User: The target is hydrogenase-2 operon protein HybE, from Pseudomonadota: MAQQQQDVTASETDVNSTGIPGERKEMAWIDGHDQNPAAWLEAQFSHIARERMHRLPFYREGIPVQACGFTLFEQQWIGCLLTPWTLSLLVLPGPGQQWPHREVSTRLALALPCGSVTFVVSESDGGQQYLSCSLMSPLDPSLDAEHALQLAQQSVRMALALPVRDADAPQDLSRRALFGRYRSGHHA

The starting design is a 64-residue minibinder: MTYEEFIKEFEKWIEEQKEKGNLYSLVNKFEIEYYGSSEEDIKLFIKNARFKLRVAFLLKLILQ

Predicted structure:
């Protein structure tokens, strides 16, 4: 779904602009991540935290830089990135994909299982691009690291229209409800 | 809860927050200056901020 929406949009904007002879090629391609981009994202944003963001008044010392719930959806990586200053839903190119390079801050609407969500194009210092949707900026002051990580994980599940607060959460379920193979929704 | 149950509960919660006048502050306190306070303004805000409002509702569920 999201891949098709993105691909269609990209194709429509790039149709046959290369017909100008002798003109330098402005289009560059962004290669996808063959492996889960979580570690790459954490490295990028830990650097940003250290170099730029730690001095800001809304920076939360107790909140980690942590990529949560990254999984493939329609051949693209989707997940949440928690940082000491924001929570974001991100989409990155998947294995074997190439994205056309886009102007930073270009807006794209993607059809996710939860419905249409608008993203903006973001770029790392090394020129790699991804899509970003701010979910909370700055972070709610009441949010500690445990709850922020839970929120990040549940937000990915919600974006994919999956069950939230894990089916084995202690609502009216027995404790043997196979405790979802990881802890999302463990405290709710 | 399934996604369908989540959406049903979210819609109930949104109506409660609308009656309390809390909607804009759930996303950004300055949004009322941008969208205004009329019924039509509030409907447009809900449409445009729907995903962020659902994230705010998730936070409520996590903290309760």
């Amino acid at each position: 779904m999201a891949q098709q929406q993105q691909d269609v949009t990209a194709s429509e904007t790039d149709v046959n602009s290369t017909g100008i002879p002798g003109e330098r090629k402005e289009m560059a391609w962004i290669d996808g991540h063959d492996q889960n981009p979580a570690a790459w994202l954490e490295a990028q944003f830990s650097h940003i935290a250290r170099e730029r963001m730690h001095r800001l008044p809304f920076y939360r010392e107790g909140i980690p830089v942590q990529a949560c719930g990254f999984t493939l959806f329609e051949q693209q990586w989707i997940g949440c990135l928690l940082t000491p200053w924001t929570l974001s839903l991100l989409v990155l190119p998947g294995p074997g994909q190439q994205w056309p390079h886009r102007e930073v801050s270009t807006r794209l609407a993607l059809a996710l299982p939860c419905g249409s969500v608008t993203f903006v194009v973001s770029e790392s210092d090394g020129g790699q691009q991804y899509l970003s949707c701010s979910l909370m900026s700055p972070l709610d002051p009441s949010l500690d690291a445990e709850h922020a990580l839970q929120l990040a994980q549940q937000s990915v599940r919600m974006a994919l229209a999956l069950p939230v607060r894990d089916a084995d959460a202690p609502q009216d379920l027995s404790r043997r409800a196979l405790f979802g193979r990881y802890r999302s929704g463990h405290h709710a | 809860m399934t996604y369908e149950e989540f959406i049903k509960e979210f819609e109930k919660w949104i109506e409660e927050q609308k009656e309390k006048g809390n909607l804009y502050s759930l996303v950004n306190k300055f949004e009322i200056e941008y969208y205004g306070s009329s019924e039509e303004d509030i409907k447009l805000f809900i449409k445009n901020a729907r995903f962020k409002l659902r994230v705010a509702f998730l936070l409520k569920l996590i903290l309760q």

Where does it sit?

Advisor: Its third helix lies against a largely hydrophobic target surface formed by strand residues Leu89, Val117 and Leu135, loop residue Cys114 and the helical stretch from His147 to Ala159. Its N-terminal end meets target Ala161 and Val164. Here, residues numbered up to 64 are the binder's, and all higher ones are the target's. Every structure and outcome is computed, and none is measured.

User: The first design combines p.Glu31Asp in a loop with p.Asn48Lys and p.Ala49Asn in helix 3. None of the original residues has a steady target contact. What happens?

Advisor: Predicted affinity rises, and this becomes the running best. Asp31 hydrogen-bonds to target Ser134, while Lys48 and Asn49 make no stable contact. The shorter acid may suit that serine, but the three mutations share the credit.

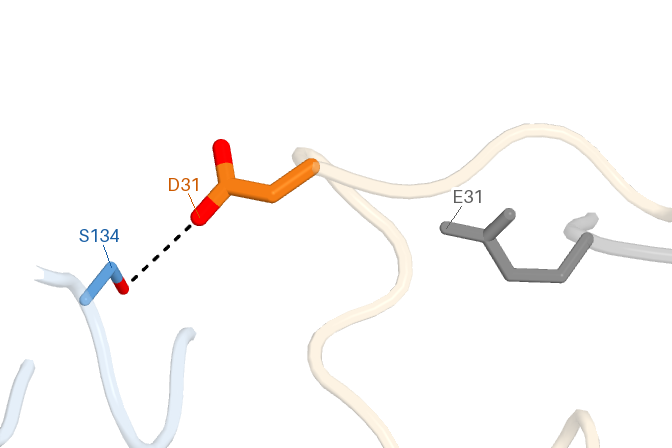
Close-up of p.Glu31Asp by target Ser134, with the old binder overlaid on the new pose, the old side chain gray, the new one orange and target residues blue. These views use one predicted model apiece and draw its polar contacts as dashes; a bond that most other predictions lack is treated as absent in the text.

User: What about p.Phe6Leu, p.Phe30Tyr and p.Arg54Tyr together? Phe6 touches target Met158 and Val164, Phe30 touches Ser137 and Pro138, and Arg54 lies on Met158 and hydrogen-bonds to the Cys114 backbone.

Advisor: The combination is computed to be unfavorable and is dropped. Leu6 loses its contacts, Tyr30 only grazes its partners, and Tyr54 meets Met158 and Leu162 without the hydrogen bond. Any of these losses could be responsible.

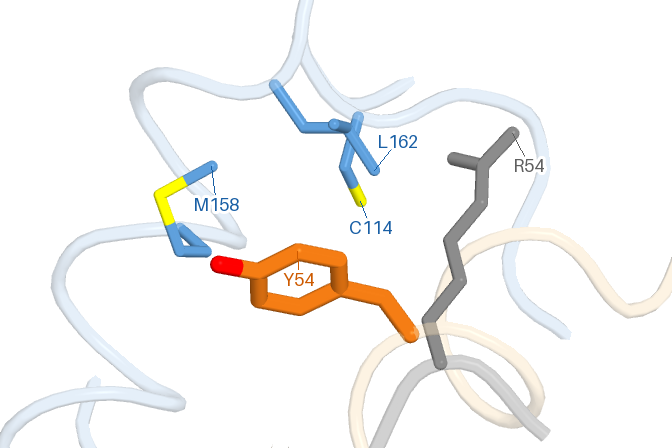
Close-up of p.Arg54Tyr with target Cys114, Met158 and Leu162.

User: Loop residue Lys29 just brushes target Ser137 and Pro138. How does p.Lys29Leu do?

Advisor: It is predicted to be neutral, so Lys29 stays. Leucine has no steady contact, and there was probably little to lose in this pose.

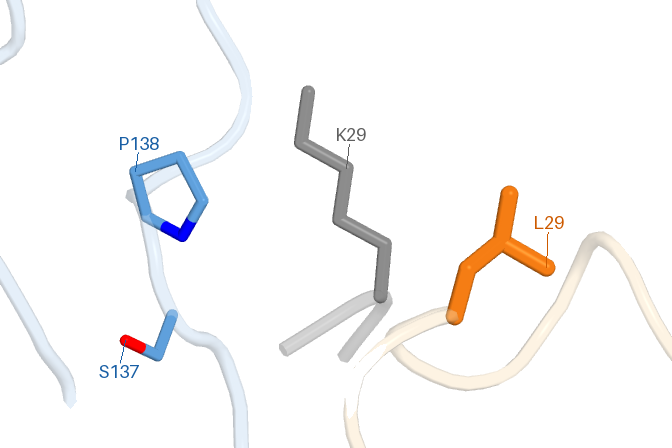
Close-up of p.Lys29Leu with target Ser137 and Pro138.

User: And p.Ile32Leu, at a loop position with no lasting target contact?

Advisor: This is a better predicted binder and the new running best. Leu32 makes no steady contact either, but Lys29 now rests on target Met136 and forms a salt bridge with Asp140. Tyr3 gains Val164 as Phe6 leaves it, and the hydrogen bonds from Met1 to Val164 and Arg54 to Cys114 disappear. Moving the side-chain branch away from the backbone may let the loop settle differently.

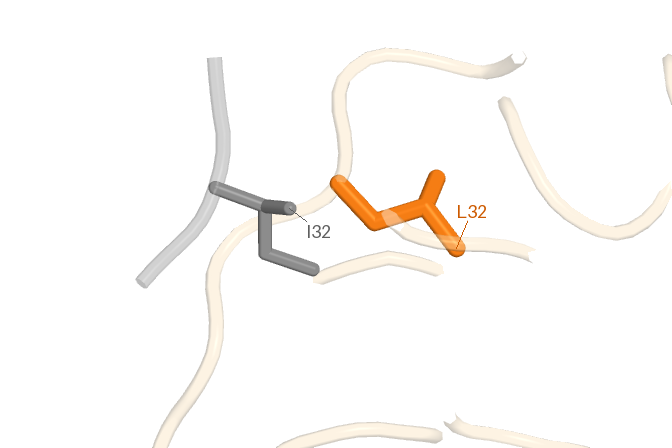
Close-up of p.Ile32Leu, with the old binder overlaid on the new pose and no target residue near enough to draw.

User: Lys52, in helix 3, hydrogen-bonds to the backbone of target Ser134. What does p.Lys52Arg do?

Advisor: Predicted affinity falls sharply, and lysine stays. Arg52 keeps that bond and adds contact with Cys133, but Lys29 loses Met136 and its backbone hydrogen bond to Ser137. The bulkier guanidinium group may displace the nearby binder loop.

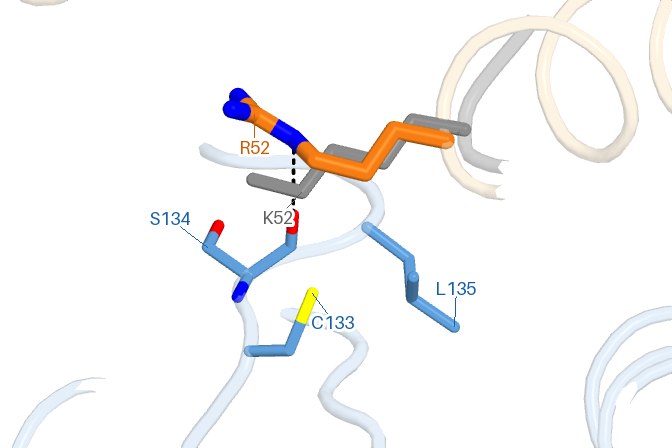
Close-up of p.Lys52Arg with target Cys133, Ser134 and Leu135.

User: In the running best, Arg54 lies on target Met158 and forms a salt bridge with Asp168. What about p.Arg54Leu?

Advisor: It scores far below the running best and is discarded. Leucine still meets Met158, but the salt bridge is gone and the pose shifts. Hydrophobic contact alone seems unable to replace arginine's reach and charge.

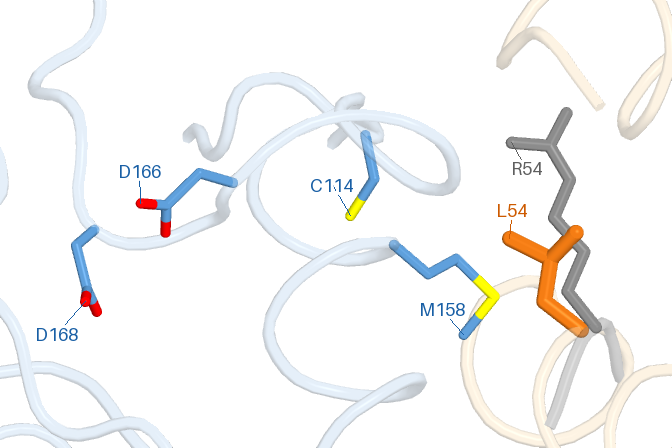
Close-up of p.Arg54Leu with target Cys114, Met158, Asp166 and Asp168.

User: Suppose p.Arg50Pro, p.Arg54Lys and p.Leu58Phe come together. Both arginines pair with target Asp168, Arg54 also touches Met158, and Leu58 sits against Leu151, Gln154 and Met158.

Advisor: The set is predicted to be strongly deleterious and is not kept. Both salt bridges vanish and Lys54 hardly reaches Met158, while Phe58 keeps leucine's partners. Proline may also distort helix 3, though the causes cannot be separated.

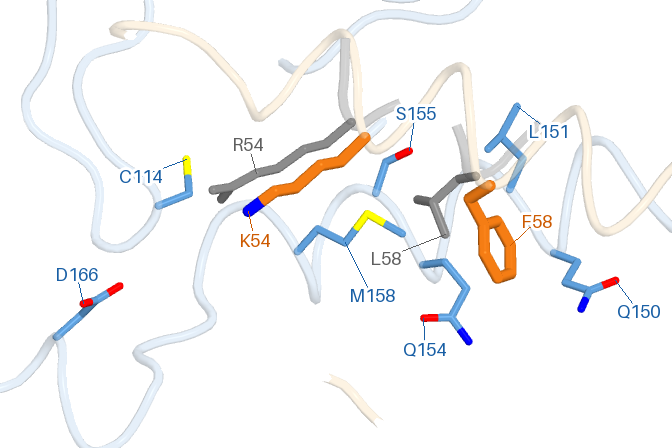
Close-up of p.Leu58Phe and p.Arg54Lys with target residues including Leu151, Gln154 and Met158.

User: And p.Arg54Glu, reversing the charge of the residue that contacts target Met158 and Asp168?

Advisor: It is a poorer predicted binder, so arginine remains. Glu54 retains Met158 but cannot pair with another acid, which probably explains the drop. The contacts leave unclear why it costs less than leucine.

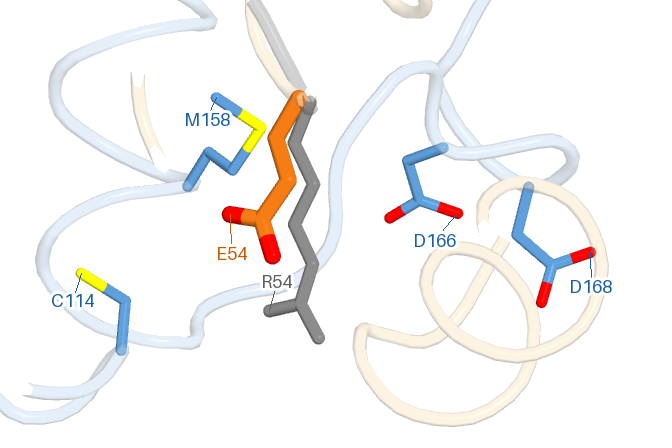
Close-up of p.Arg54Glu with target Cys114, Met158, Asp166 and Asp168.

User: How do p.Phe30Trp, p.Ile62Leu and p.Leu63Gln fare together? Phe30 now rests on target Met136, Ile62 on His147, Gln150 and Leu151, and Leu63 on Ser142 and Leu143.

Advisor: Predicted affinity falls steeply, and none is retained. Trp30 leaves Met136, Leu62 loses His147, and Gln63 trades its packing for a hydrogen bond to Ser142. Lys29 also loses its contacts. Looser packing at both the loop and the helix end is a plausible cause.

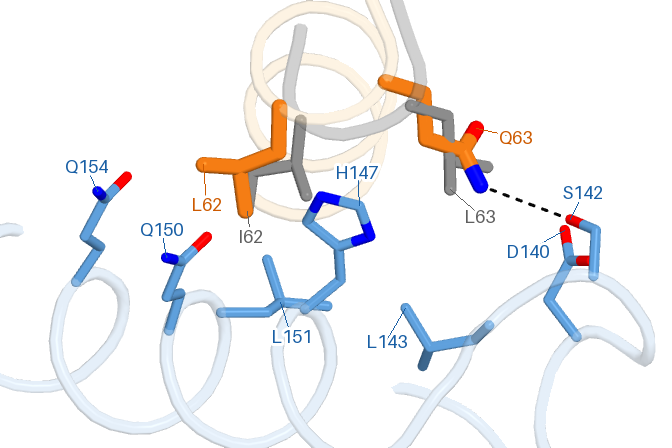
Close-up of p.Ile62Leu and p.Leu63Gln with target residues including Ser142, Leu143, His147, Gln150 and Leu151.

User: Ser25, in helix 2, has no steady contact with the target. What is the effect of p.Ser25Asn?

Advisor: It is computed to be highly unfavorable, and serine stays. Asn25 makes no stable contact either, yet Lys29 loses Met136, Ser137 and Asp140. The effect looks indirect, perhaps through the way helix 2 positions the following loop.

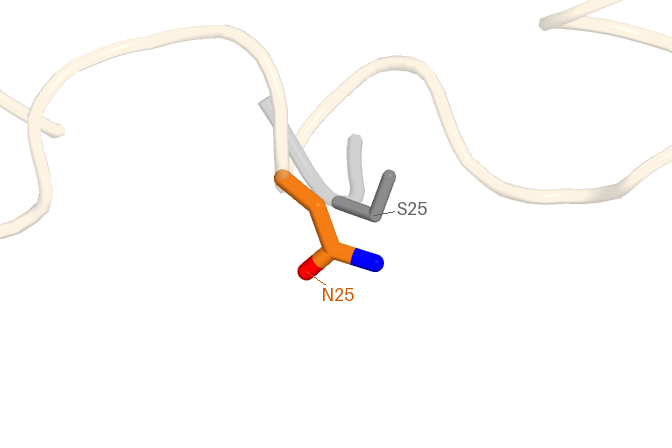
Close-up of p.Ser25Asn, with no target residue near enough to draw.

User: Phe51, in helix 3, is surrounded by target Leu89, Cys114, Val117, Leu135, Met158 and Ala159. What about p.Phe51Tyr?

Advisor: This is a much poorer predicted binder and is set aside. Tyr51 keeps those neighbors and adds a hydrogen bond to the Ser155 backbone, but Lys29 loses its contacts. Fitting a hydroxyl into this nonpolar pocket likely costs more than the bond repays.

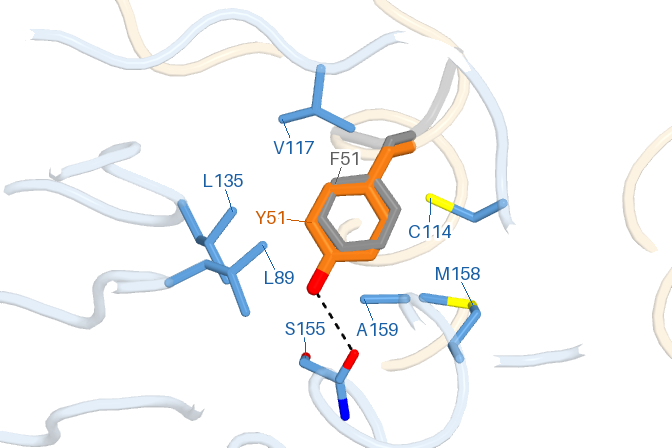
Close-up of p.Phe51Tyr with target Leu89, Cys114, Val117, Leu135, Ser155, Met158 and Ala159.

User: And p.Phe51Leu, in that same pocket?

Advisor: It scores below the running best, though by less than tyrosine, so Phe51 stays. Leucine holds the other pocket contacts but no longer reaches target Leu89. It seems to match the pocket's chemistry without filling it.

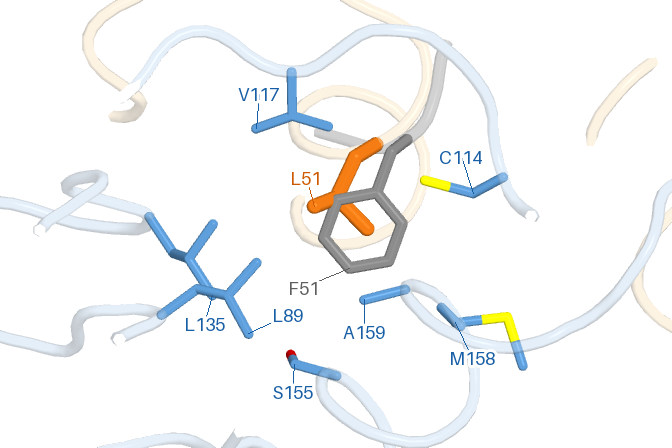
Close-up of p.Phe51Leu with target Leu89, Cys114, Val117, Leu135, Ser155, Met158 and Ala159.

User: Glu4, in helix 1, leans on target Val164. How does p.Glu4Asp do?

Advisor: Predicted affinity is essentially unchanged, and the mutation is not adopted. Both Asp4 and Tyr3 are out of contact with Val164, suggesting that this edge contributes little.

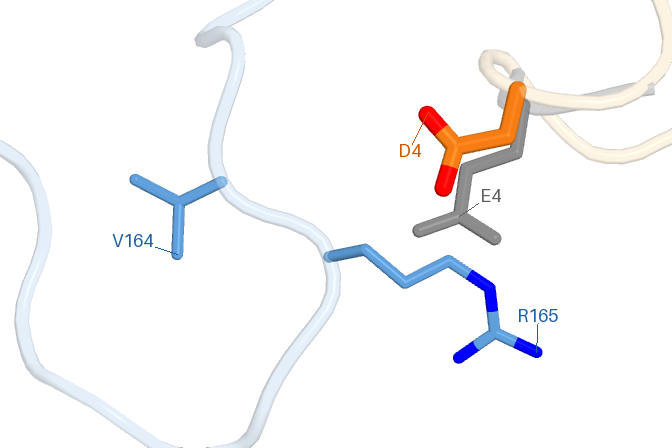
Close-up of p.Glu4Asp with target Val164 and Arg165.

User: Asp31 currently sits against target Ser134. What happens with p.Asp31Ser?

Advisor: The mutation is predicted to be strongly deleterious, so aspartate remains. Ser31 has no steady contact, the pose shifts, and Lys29 lets go of Met136 and Ser137. Asp31 appears to help hold the loop against the target strand.

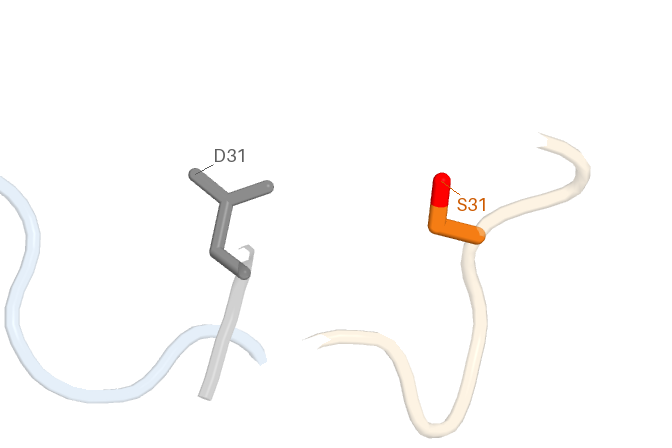
Close-up of p.Asp31Ser, with the old binder overlaid on the new pose and no target residue near enough to draw.

User: Leu59, in helix 3, contacts target Met136, Asp140 and Leu143. What about p.Leu59Ala?

Advisor: It scores level with the running best, which stays as it is. Ala59 touches Leu151 instead, and Lys29 adds packing against Asp140. That may compensate, and bulk at position 59 seems dispensable.

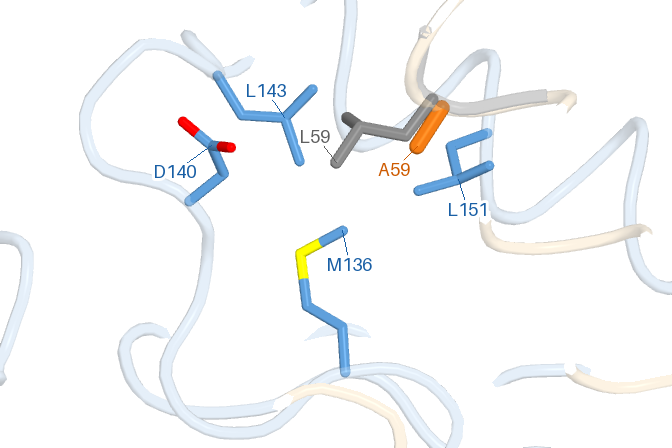
Close-up of p.Leu59Ala with target Met136, Asp140, Leu143 and Leu151.

User: Consider p.Asn28Gln, p.Phe30Tyr and p.Ile62Ser together. Asn28 skims target Ser137, Phe30 lies on Met136, and Ile62 meets His147, Gln150 and Leu151.

Advisor: The design is computed to be very unfavorable and is dropped. Gln28 and Tyr30 keep similar contacts, whereas Ser62 only grazes His147. Lost hydrophobic packing at position 62 is a reasonable suspect, but that mutation is not tested alone.

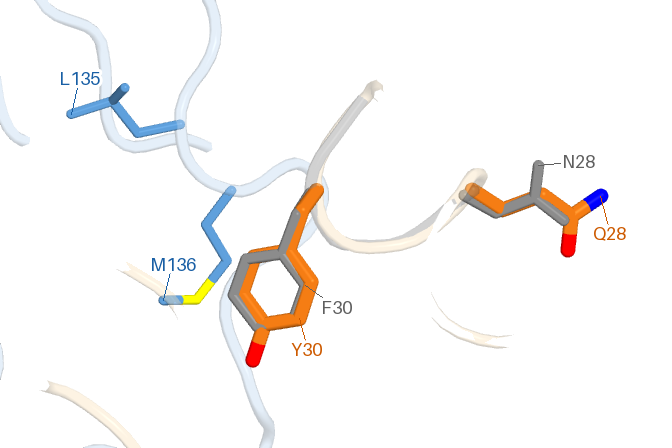
Close-up of p.Phe30Tyr and p.Asn28Gln with target Leu135 and Met136.

User: Back at Leu59, beside target Met136, Asp140 and Leu143, what does p.Leu59Ile do?

Advisor: Predicted affinity falls, and leucine is retained. Ile59 touches Met136 and Leu151, while Lys29 and Phe30 both lose Met136. Since alanine is tolerated, the likely problem is shape: a branch next to the helix backbone may crowd the loop away.

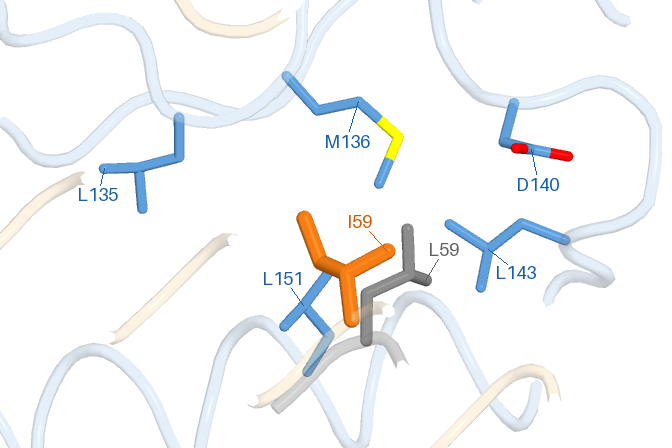
Close-up of p.Leu59Ile with target Leu135, Met136, Asp140, Leu143 and Leu151.

User: Lys29 now packs against target Met136, bonds backbone to backbone with Ser137 and pairs with Asp140. What about p.Lys29Ile?

Advisor: It scores below the running best and is not kept. Ile29 makes only glancing contacts and cannot form the salt bridge. The neutral result for leucine came before that bridge appeared, so lysine's value probably depends on how the loop sits.

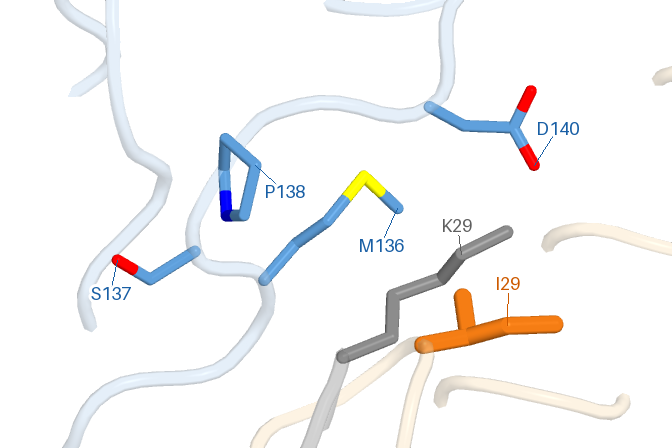
Close-up of p.Lys29Ile with target Met136, Ser137, Pro138 and Asp140.

User: Which design is best overall?

Advisor: The one carrying p.Glu31Asp, p.Ile32Leu, p.Asn48Lys and p.Ala49Asn. It is a far better predicted binder than the start, and its interface is modelled with confidence.

Its sequence is: MTYEEFIKEFEKWIEEQKEKGNLYSLVNKFDLEYYGSSEEDIKLFIKKNRFKLRVAFLLKLILQ

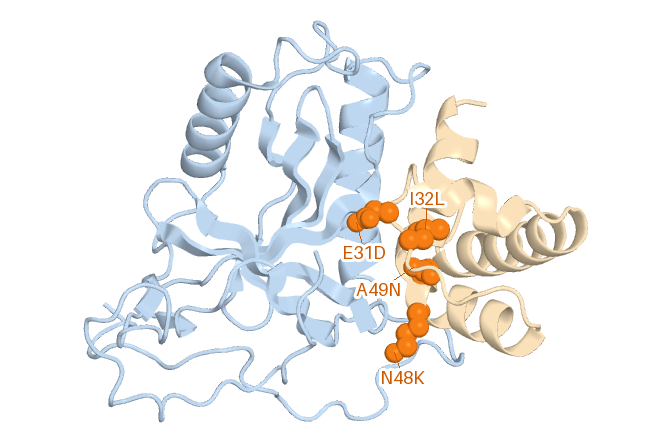
The whole final complex, with the target pale blue, the binder pale orange and side chains that differ from the start as orange spheres.

User: So what does this target want from a binder?

Advisor: The predictions favor a large nonpolar ring, Phe51, in the pocket between target Leu89, Val117, Leu135 and Met158. Val55, Leu58, Ile62 and Leu63 extend the hydrophobic face, although their individual contributions are untested. Around it, they favor Arg54 reaching target Asp168, which Arg50 also meets, and Lys52 at the Ser134 backbone. In the loop, they favor Lys29 pairing with target Asp140, Asp31 against Ser134 and Leu32 as indirect support, with Ser25 kept just upstream. Position 4 tolerates aspartate, and position 59 tolerates alanine.

They disfavor a hydroxyl or a smaller side chain at 51, arginine at 52, a nonpolar or acidic residue at 54, isoleucine at 29 or 59, serine at 31 and asparagine at 25. Many poorer predicted binders loosen the loop's hold on target Met136 and Ser137, so a new contact is best judged alongside what it disturbs elsewhere.